The starting design is a nanobody modelled against a hydrogenase maturation protease from a Candidatus Diapherotrites archaeon. No binder described here has been made or assayed, so all structures and effects on binding are computational predictions.

Target sequence: MEASNGKKQVLVFGNPLIENDSIALKVAHFIHKKNGSSFAFEFVNSPEELEKYGKELLIMDAVNGLDRVQVLESLDSIRLAPRITTHDFDLAFNLKLLEKTKRIDKVRIIAIPQEMSVQMAVFSVEKLLKRMKKAK

Starting nanobody: QVQLQESGGGLVQPGGSLRLSCAASGSISGDNIMGWYRQVPGKERELVATITSDDVALFADSARGRFTISRGNAKNTVYLQMNNLKPEDTAVYYCWSIPLTTNSPSTWGQGTQVTVSS

Backbone model:
Amino acid sequence: MEASNGKKQVLVFGNPLIENDSIALKVAHFIHKKNGSSFAFEFVNSPEELEKYGKELLIMDAVNGLDRVQVLESLDSIRLAPRITTHDFDLAFNLKLLEKTKRIDKVRIIAIPQEMSVQMAVFSVEKLLKRMKKAK
Amino acid sequence: QVQLQESGGGLVQPGGSLRLSCAASGSISGDNIMGWYRQVPGKERELVATITSDDVALFADSARGRFTISRGNAKNTVYLQMNNLKPEDTAVYYCWSIPLTTNSPSTWGQGTQVTVSS
């Protein structure tokens, strides 16, 4: 994986008012706090306007049905089990629509198991981000 | 258990400013995230801004550059300073809190109305 600049934007989804939908927000705060991260985090409320963030998107979101943090590398891999939260349904739908209409070229989703402890999620995402930074 | 009470809403003209306050009753122990969301009737709730107990803030795009968020000296009060207000900022603003390191559910207040109109 090649970083295109010195600081890559991570688009963070999640609604802390919905049970088990706050972990991505918490992870973003932990990693942002450490200063010197090669990644900048931004909350996104409206998945319908994702194209304003560019044609190559890096997203972080909580996902049901996973047992570990992983990167989903293509929109075809976004065939996820039905989710409880409306927000997650809206994200997958909008990403597939944007890809089909060619408004985005590439999406990567840092998927965090929604039931994972915050401490383990932070550790796993930090480890993953380090690998993405080093990938060539 | 923490209870949250918002204040500071009101009617303001476009371009004006308001400062919302959120007071927590009871003790907030451990690291937490506090913040604001807003809701226009008939629309989905929108996250506006968040801040941790050590003053690390993150914002939604709609708030960046116009709003600031801060905590009071005792860390049991959160403020949202809203500048250059626009009619689309009209909403009920809710304060909320969630523990940073656990999966406990969030707590939120009853809301304060902000109306931006000439």
């Amino acid at each position: 994986m090649e970083a295109s600049n010195g600081k890559k934007q991570v688009l963070v989804f999640g609604n802390p008012l919905i049970e088990n939908d706050s972990i991505a927000l918490k992870v973003a705060h932990f990693i942002h706090k450490k200063n010197g991260s090669s990644f900048a985090f931004e909350f996104v409320n409206s998945p319908e306007e994702l194209e304003k963030y560019g044609k190559e998107l890096l997203i972080m979101d909580a996902v049901n049905g996973l047992d570990r943090v992983q990167v989903l590398e293509s929109l075809d891999s976004i065939r996820l089990a039905p989710r409880i939260t409306t927000h997650d349904f809206d994200l997958a739908f909008n990403l597939k629509l944007l890809e089909k209409t060619k408004r985005i070229d590439k999406v990567r989703i840092i998927a965090i198991p929604q039931e994972m402890s915050v401490q383990m999620a932070v550790f796993s995402v930090e480890k993953l981000l380090k690998r993405m930074k080093k990938a060539k | 258990q923490v209870q949250l009470q918002e204040s500071g809403g009101g009617l303001v003209q476009p371009g004006g400013s308001l400062r919302l306050s959120c007071a927590a009753s009871g003790s907030i122990s451990g690291d937490n995230i506090m913040g604001w969301y807003r809701q226009v009737p008939g629309k989905e709730r929108e996250l506006v801004a968040t801040i941790t107990s050590d003053d690390v803030a993150l914002f939604a795009d709609s708030a960046r550059g116009r709003f600031t968020i801060s905590r009071g000296n005792a860390k049991n009060t959160v403020y949202l300073q809203m500048n250059n207000l626009k009619p689309e900022d009209t909403a009920v603003y809710y304060c909320w809190s969630i523990p940073l390191t656990t999966n406990s559910p969030s707590t939120w207040g009853q809301g304060t109305q902000v109306t931006v109109s000439s």

Residues are numbered sequentially along each chain, without an antibody numbering scheme. The nanobody lies against a target helix, with CDR1 and CDR2 gathered around its His29 and CDR3 against its Lys26 and Phe30. The binder's framework covers the target's Pro16, Leu17, Phe43 and Asn45. Binder Asp54, Asp61 and Arg64 form salt bridges with target Lys33, Lys52 and Glu42, respectively.

## Round 1: Thr101→Phe

The binder's Thr101, in CDR3, only grazes the target's Phe30, Val118 and Gln119. With Phe here, the design scores above the start, and the replacement is carried forward. The new ring packs against Phe30, probably burying nonpolar surface that the small, partly polar Thr leaves exposed.

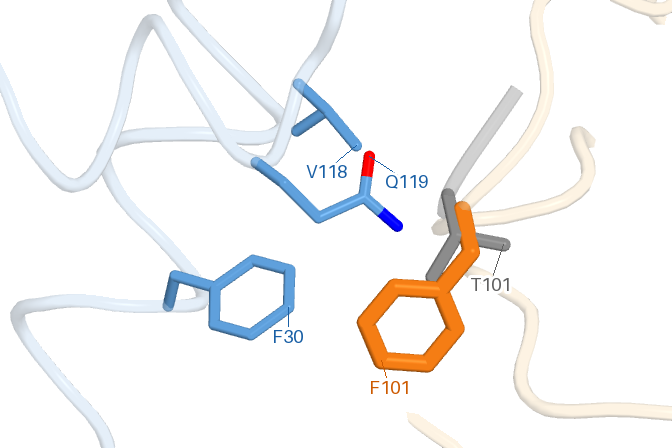
Thr101→Phe beside target Phe30, Val118 and Gln119, with the old side chain gray, the new one orange and target residues blue. The close-ups each come from a single predicted structure, whose polar contacts are dashed; the text counts only contacts that most of the models share.

## Round 2: Leu58→Ile

In CDR2, Leu58 rests on the target's Ala28, His29, His32 and Phe41. The replacement is predicted to be beneficial and joins Phe101 in the best design so far. Ile58 keeps Ala28 and His29 but trades the other partners for Leu25. Both side chains are equally large and nonpolar, so Ile's earlier branch point probably fits this helix face better.

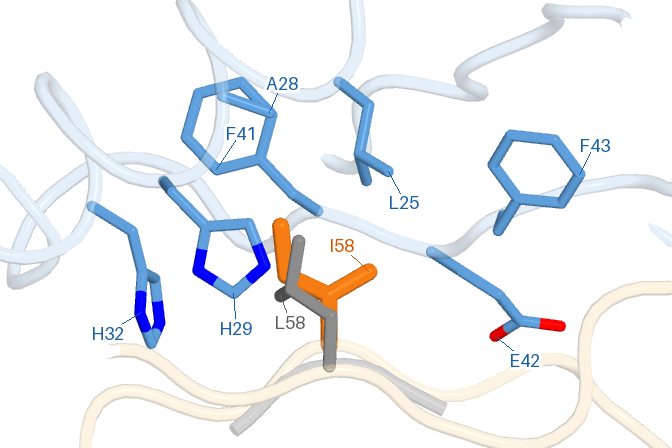
Leu58→Ile with target residues including Leu25, Ala28, His29, His32 and Phe41.

## Round 3: Leu100→Met

Leu100 of CDR3 lies against the target's Lys26 and Phe30. Met is predicted to be neutral, and Leu stays. Met100 holds Lys26 but loses Phe30, while the binder's Phe101 picks up target Val118. These small shifts in packing may cancel.

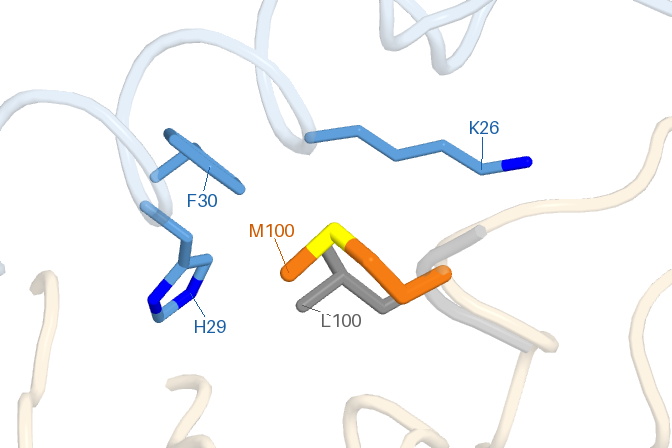
Leu100→Met near target Lys26, His29 and Phe30.

## Round 4: Thr102→Ser

Thr102, also in CDR3, hydrogen-bonds through its backbone to the target's Lys26. The Ser variant scores level with the best design so far and is not adopted. The bond survives, as expected for a main-chain contact, and Thr's extra methyl group appears to matter little.

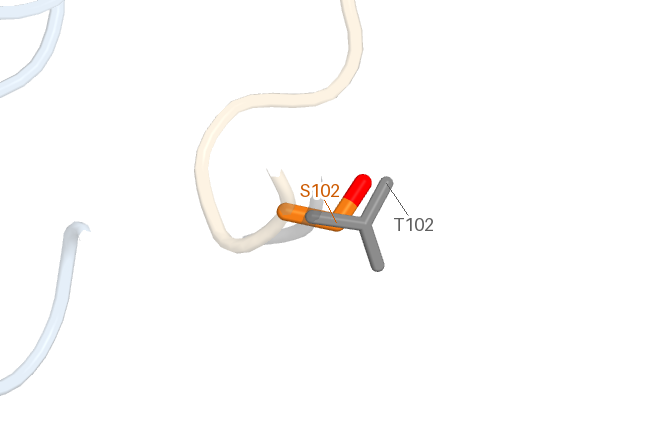
Thr102→Ser, with no target residue close enough to draw.

## Round 5: Thr50→Ser

Thr50 in CDR2 makes a hydrogen bond to the target's His29. Ser scores below the best design so far, so Thr remains. Ser50 keeps the bond and packs on target Phe43, but the binder's Leu47 and Ile58 lose target Leu25. The methyl group of Thr may help hold the surrounding packing in place.

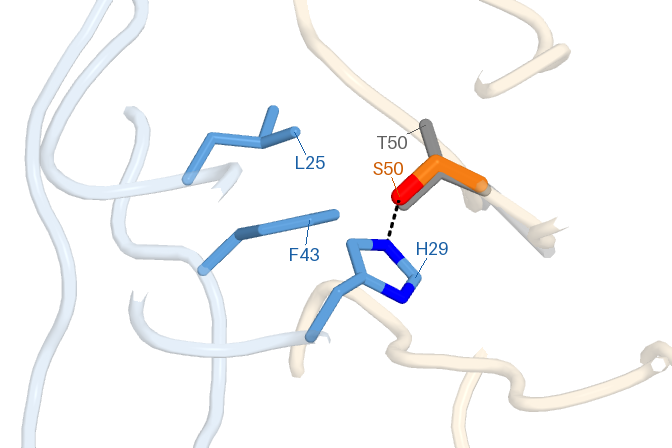
Thr50→Ser with target Leu25, His29 and Phe43.

## Round 6: Ser106→Gly

CDR3's Ser106 now makes only slight contact with the target's Pro16. Gly is predicted to be strongly deleterious and is dropped. It too just brushes Pro16, while binder Leu47 and Ile58 slip off target Leu25. The direct contact explains little, though Gly's flexibility could loosen the loop.

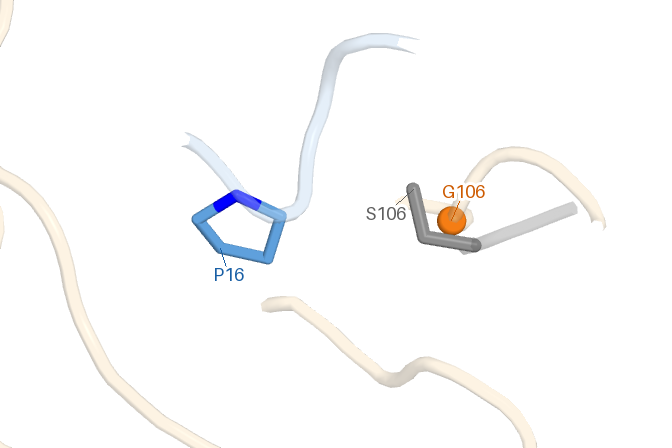
Ser106→Gly next to target Pro16.

## Round 7: Asn103→Thr

Asn103 in CDR3 sits at the fringe of the interface, skimming the target's Asn20. The replacement scores below the best design so far and is set aside. Thr103 skims the same residue, and binder Leu47 loses target Leu25. The contacts offer no clear explanation.

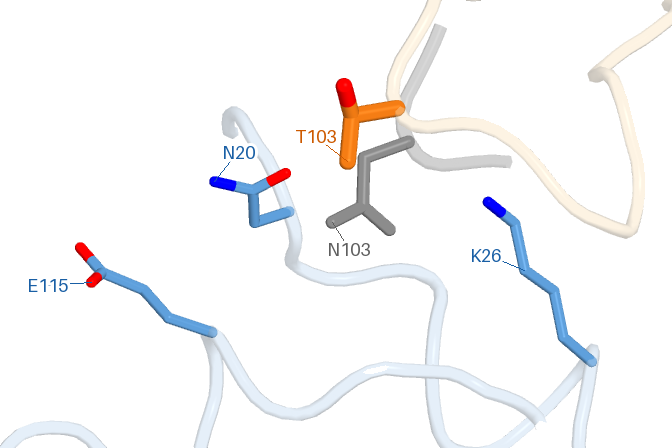
Asn103→Thr near target Asn20, Lys26 and Glu115.

## Round 8: Thr50→Leu

This round returns to the binder's Thr50, hydrogen-bonded to target His29. With Leu, the design scores far below the best so far, and Thr is retained. The nanobody adopts a different pose, with Leu50 against target Met120. Leu is bulkier and cannot make the side-chain hydrogen bond. Taken with Ser, this suggests that the site needs both Thr's hydroxyl and its shape.

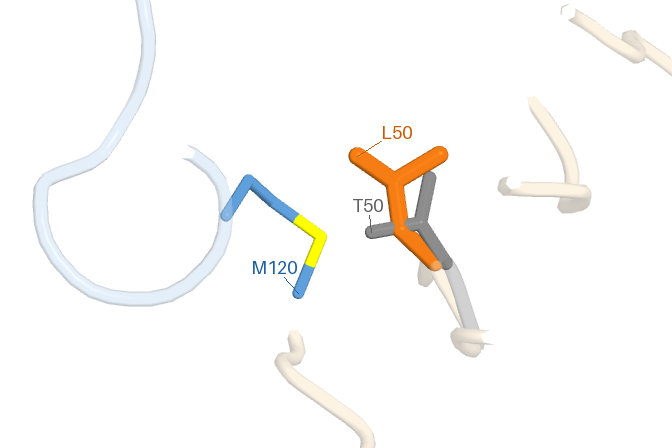
Thr50→Leu with target Met120, the old binder overlaid on the variant's pose.

## Round 9: Ile98→His

Ile98 of CDR3 packs against the target's Lys26. His is predicted to be strongly deleterious and is not kept. The variant has no reliable placement on the target, so its contacts cannot be read. A polar ring may be a poor substitute for an aliphatic group beside the hydrocarbon stem of a lysine.

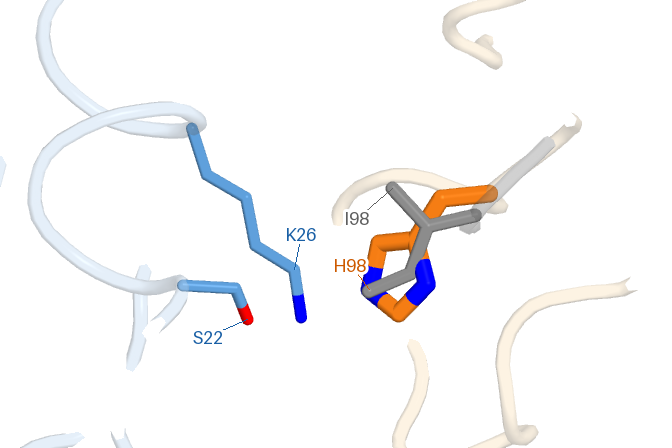
Ile98→His near target Ser22 and Lys26.

## Round 10: Phe101→Val

The binder's Phe101 packs on target Phe30 and now also makes a backbone hydrogen bond to Gln119. Val is predicted to be neutral, leaving Phe in place. Val101 still reaches Phe30, without the bond to Gln119. Nonpolar contact therefore seems more important here than either an aromatic ring or that bond.

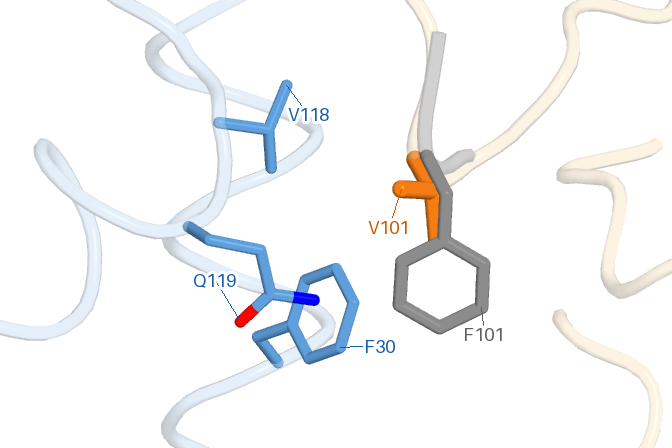
Phe101→Val beside target Phe30, Val118 and Gln119.

## Round 11: Ile98→Tyr

The binder's Ile98, lying against target Lys26, is this time replaced by Tyr. The variant scores far below the best design so far and is discarded. As with His, no dependable pose emerges. Both replacements bring a flat ring with polar atoms into a space that probably suits a compact aliphatic side chain.

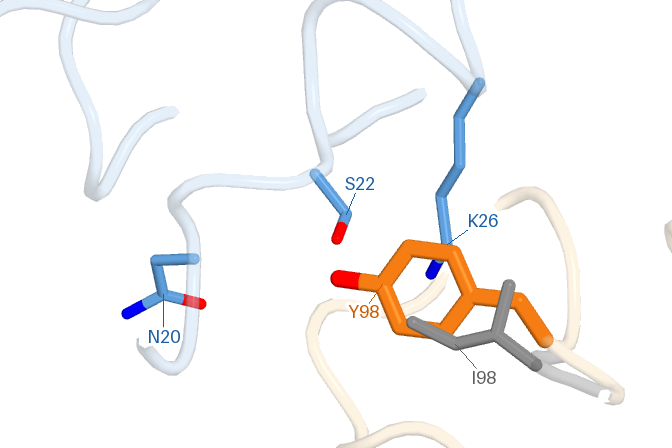
Ile98→Tyr near target Asn20, Ser22 and Lys26.

## Round 12: Ile51→Leu

Ile51 in CDR2 has only marginal contact with the target's His29. Leu is predicted to be deleterious, so Ile stays. The contacts are essentially unchanged and do not explain the result. This position usually faces into a nanobody's core, where altered branching could disturb support for CDR2.

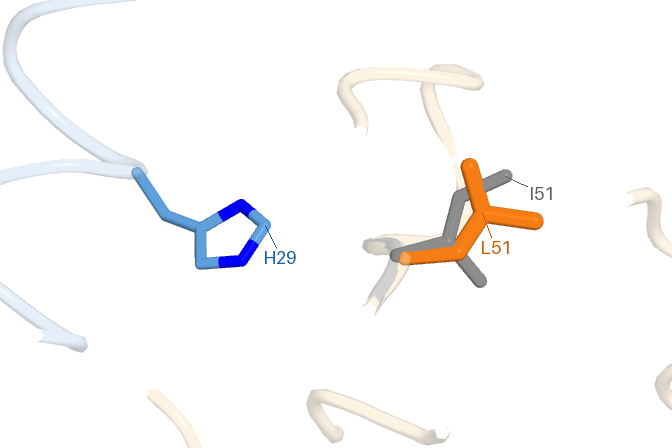
Ile51→Leu near target His29.

## Round 13: Ser106→Phe

Here the binder's Ser106, lightly touching target Pro16, gives way to a large aromatic residue. The result scores far below the best design so far, and Ser is kept. Phe106 packs on target Pro16 and Leu17, but binder Leu47 and Ile58 again lose target Leu25. Since Gly also fares poorly, Ser's small polar side chain may help set the loop's shape in a way that added packing cannot replace.

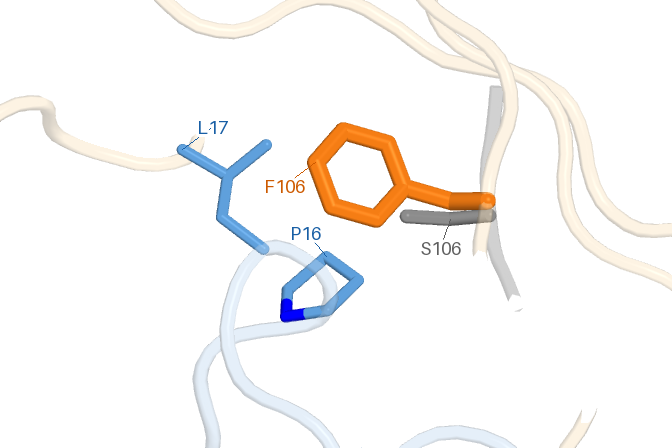
Ser106→Phe beside target Pro16 and Leu17.

## Round 14: Phe59→Val

Phe59 in CDR2 forms a backbone-to-backbone hydrogen bond with Phe43, on a target strand. The replacement is predicted to be strongly deleterious and is not carried forward. Val59 has no stable target contact, and binder Val56 loses its backbone bond to target His29. Val has the same backbone groups, so the Phe ring probably acts by holding this stretch of chain in position.

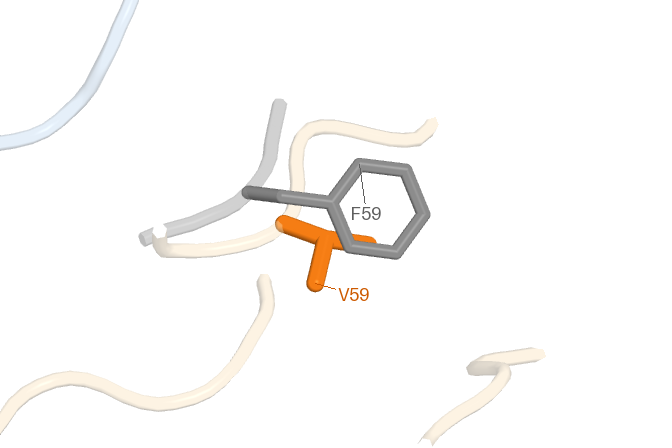
Phe59→Val, with no target residue within drawing range.

## Round 15: Phe101→Ser

The binder's Phe101, with its packing on target Phe30 and backbone bond to Gln119, is replaced by a small polar residue. Ser scores far below the best design so far, and Phe remains. Ser101 loses Phe30 and only grazes Val118 and Gln119. The variants here suggest a common explanation: nonpolar Phe and Val pack on Phe30, whereas hydroxyl-bearing Thr and Ser do not.

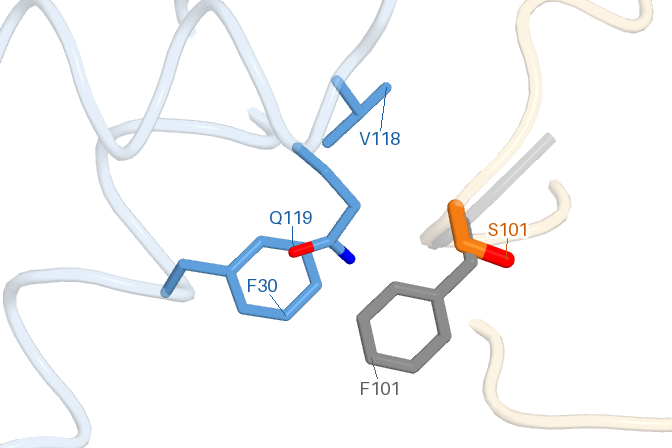
Phe101→Ser beside target Phe30, Val118 and Gln119.

## Round 16: Ile33→His

Ile33 in CDR1 nestles against the target's Lys26 and His29. His is predicted to be strongly deleterious and is left out. No trustworthy pose is obtained, so any reason is tentative, but burying a polar ring against this helix may be costly.

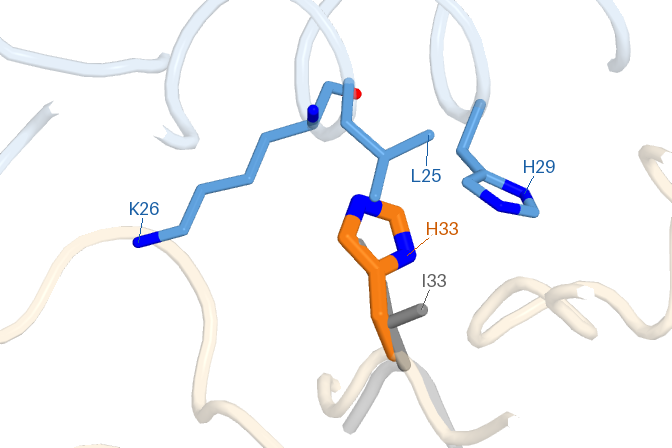
Ile33→His with target Leu25, Lys26 and His29, the variant overlaid on the earlier design's pose.

## The resulting design

The best design overall is the one from round 2, carrying Thr101→Phe and Leu58→Ile. It scores far above the start, and its predicted interface is of moderate confidence.

Final nanobody: QVQLQESGGGLVQPGGSLRLSCAASGSISGDNIMGWYRQVPGKERELVATITSDDVAIFADSARGRFTISRGNAKNTVYLQMNNLKPEDTAVYYCWSIPLFTNSPSTWGQGTQVTVSS

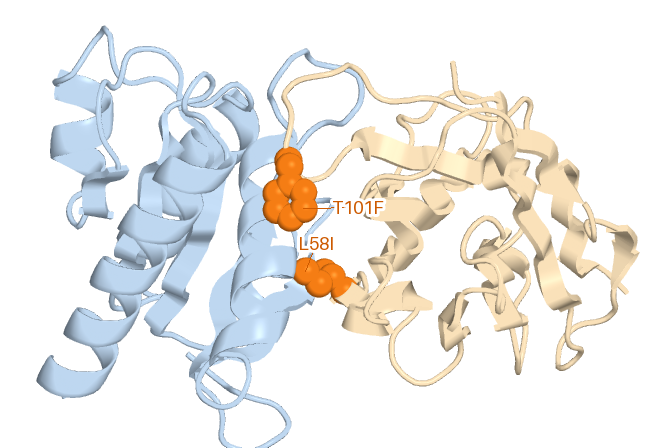
The whole final complex, with the target pale blue, the binder pale orange and side chains that differ from the start as orange spheres.

## What the target wants

The predictions favor close nonpolar packing along the target helix from Leu25 to Phe30. On the binder, this means Ile33 and Ile98 against target Lys26, Ile58 against Leu25, Ala28 and His29, and Phe or Val at position 101 against Phe30. Position 100 accepts Leu or Met.

Polar contacts frame this patch. The binder's Thr50 is the preferred partner for target His29, and the CDR3 backbone bonds to target Lys26, with either Thr or Ser at position 102. The framework contacts around target Pro16, Leu17 and Phe43 persist in the final model, as do the salt bridges, though none of the binder residues making them was varied.

The predictions argue against His at binder position 33, His or Tyr at 98, Ser or Leu at 50, and small polar residues at 101. They also favor keeping the binder's Ile51, Phe59, Asn103 and Ser106, whose side chains touch the target little but may shape the loops that do.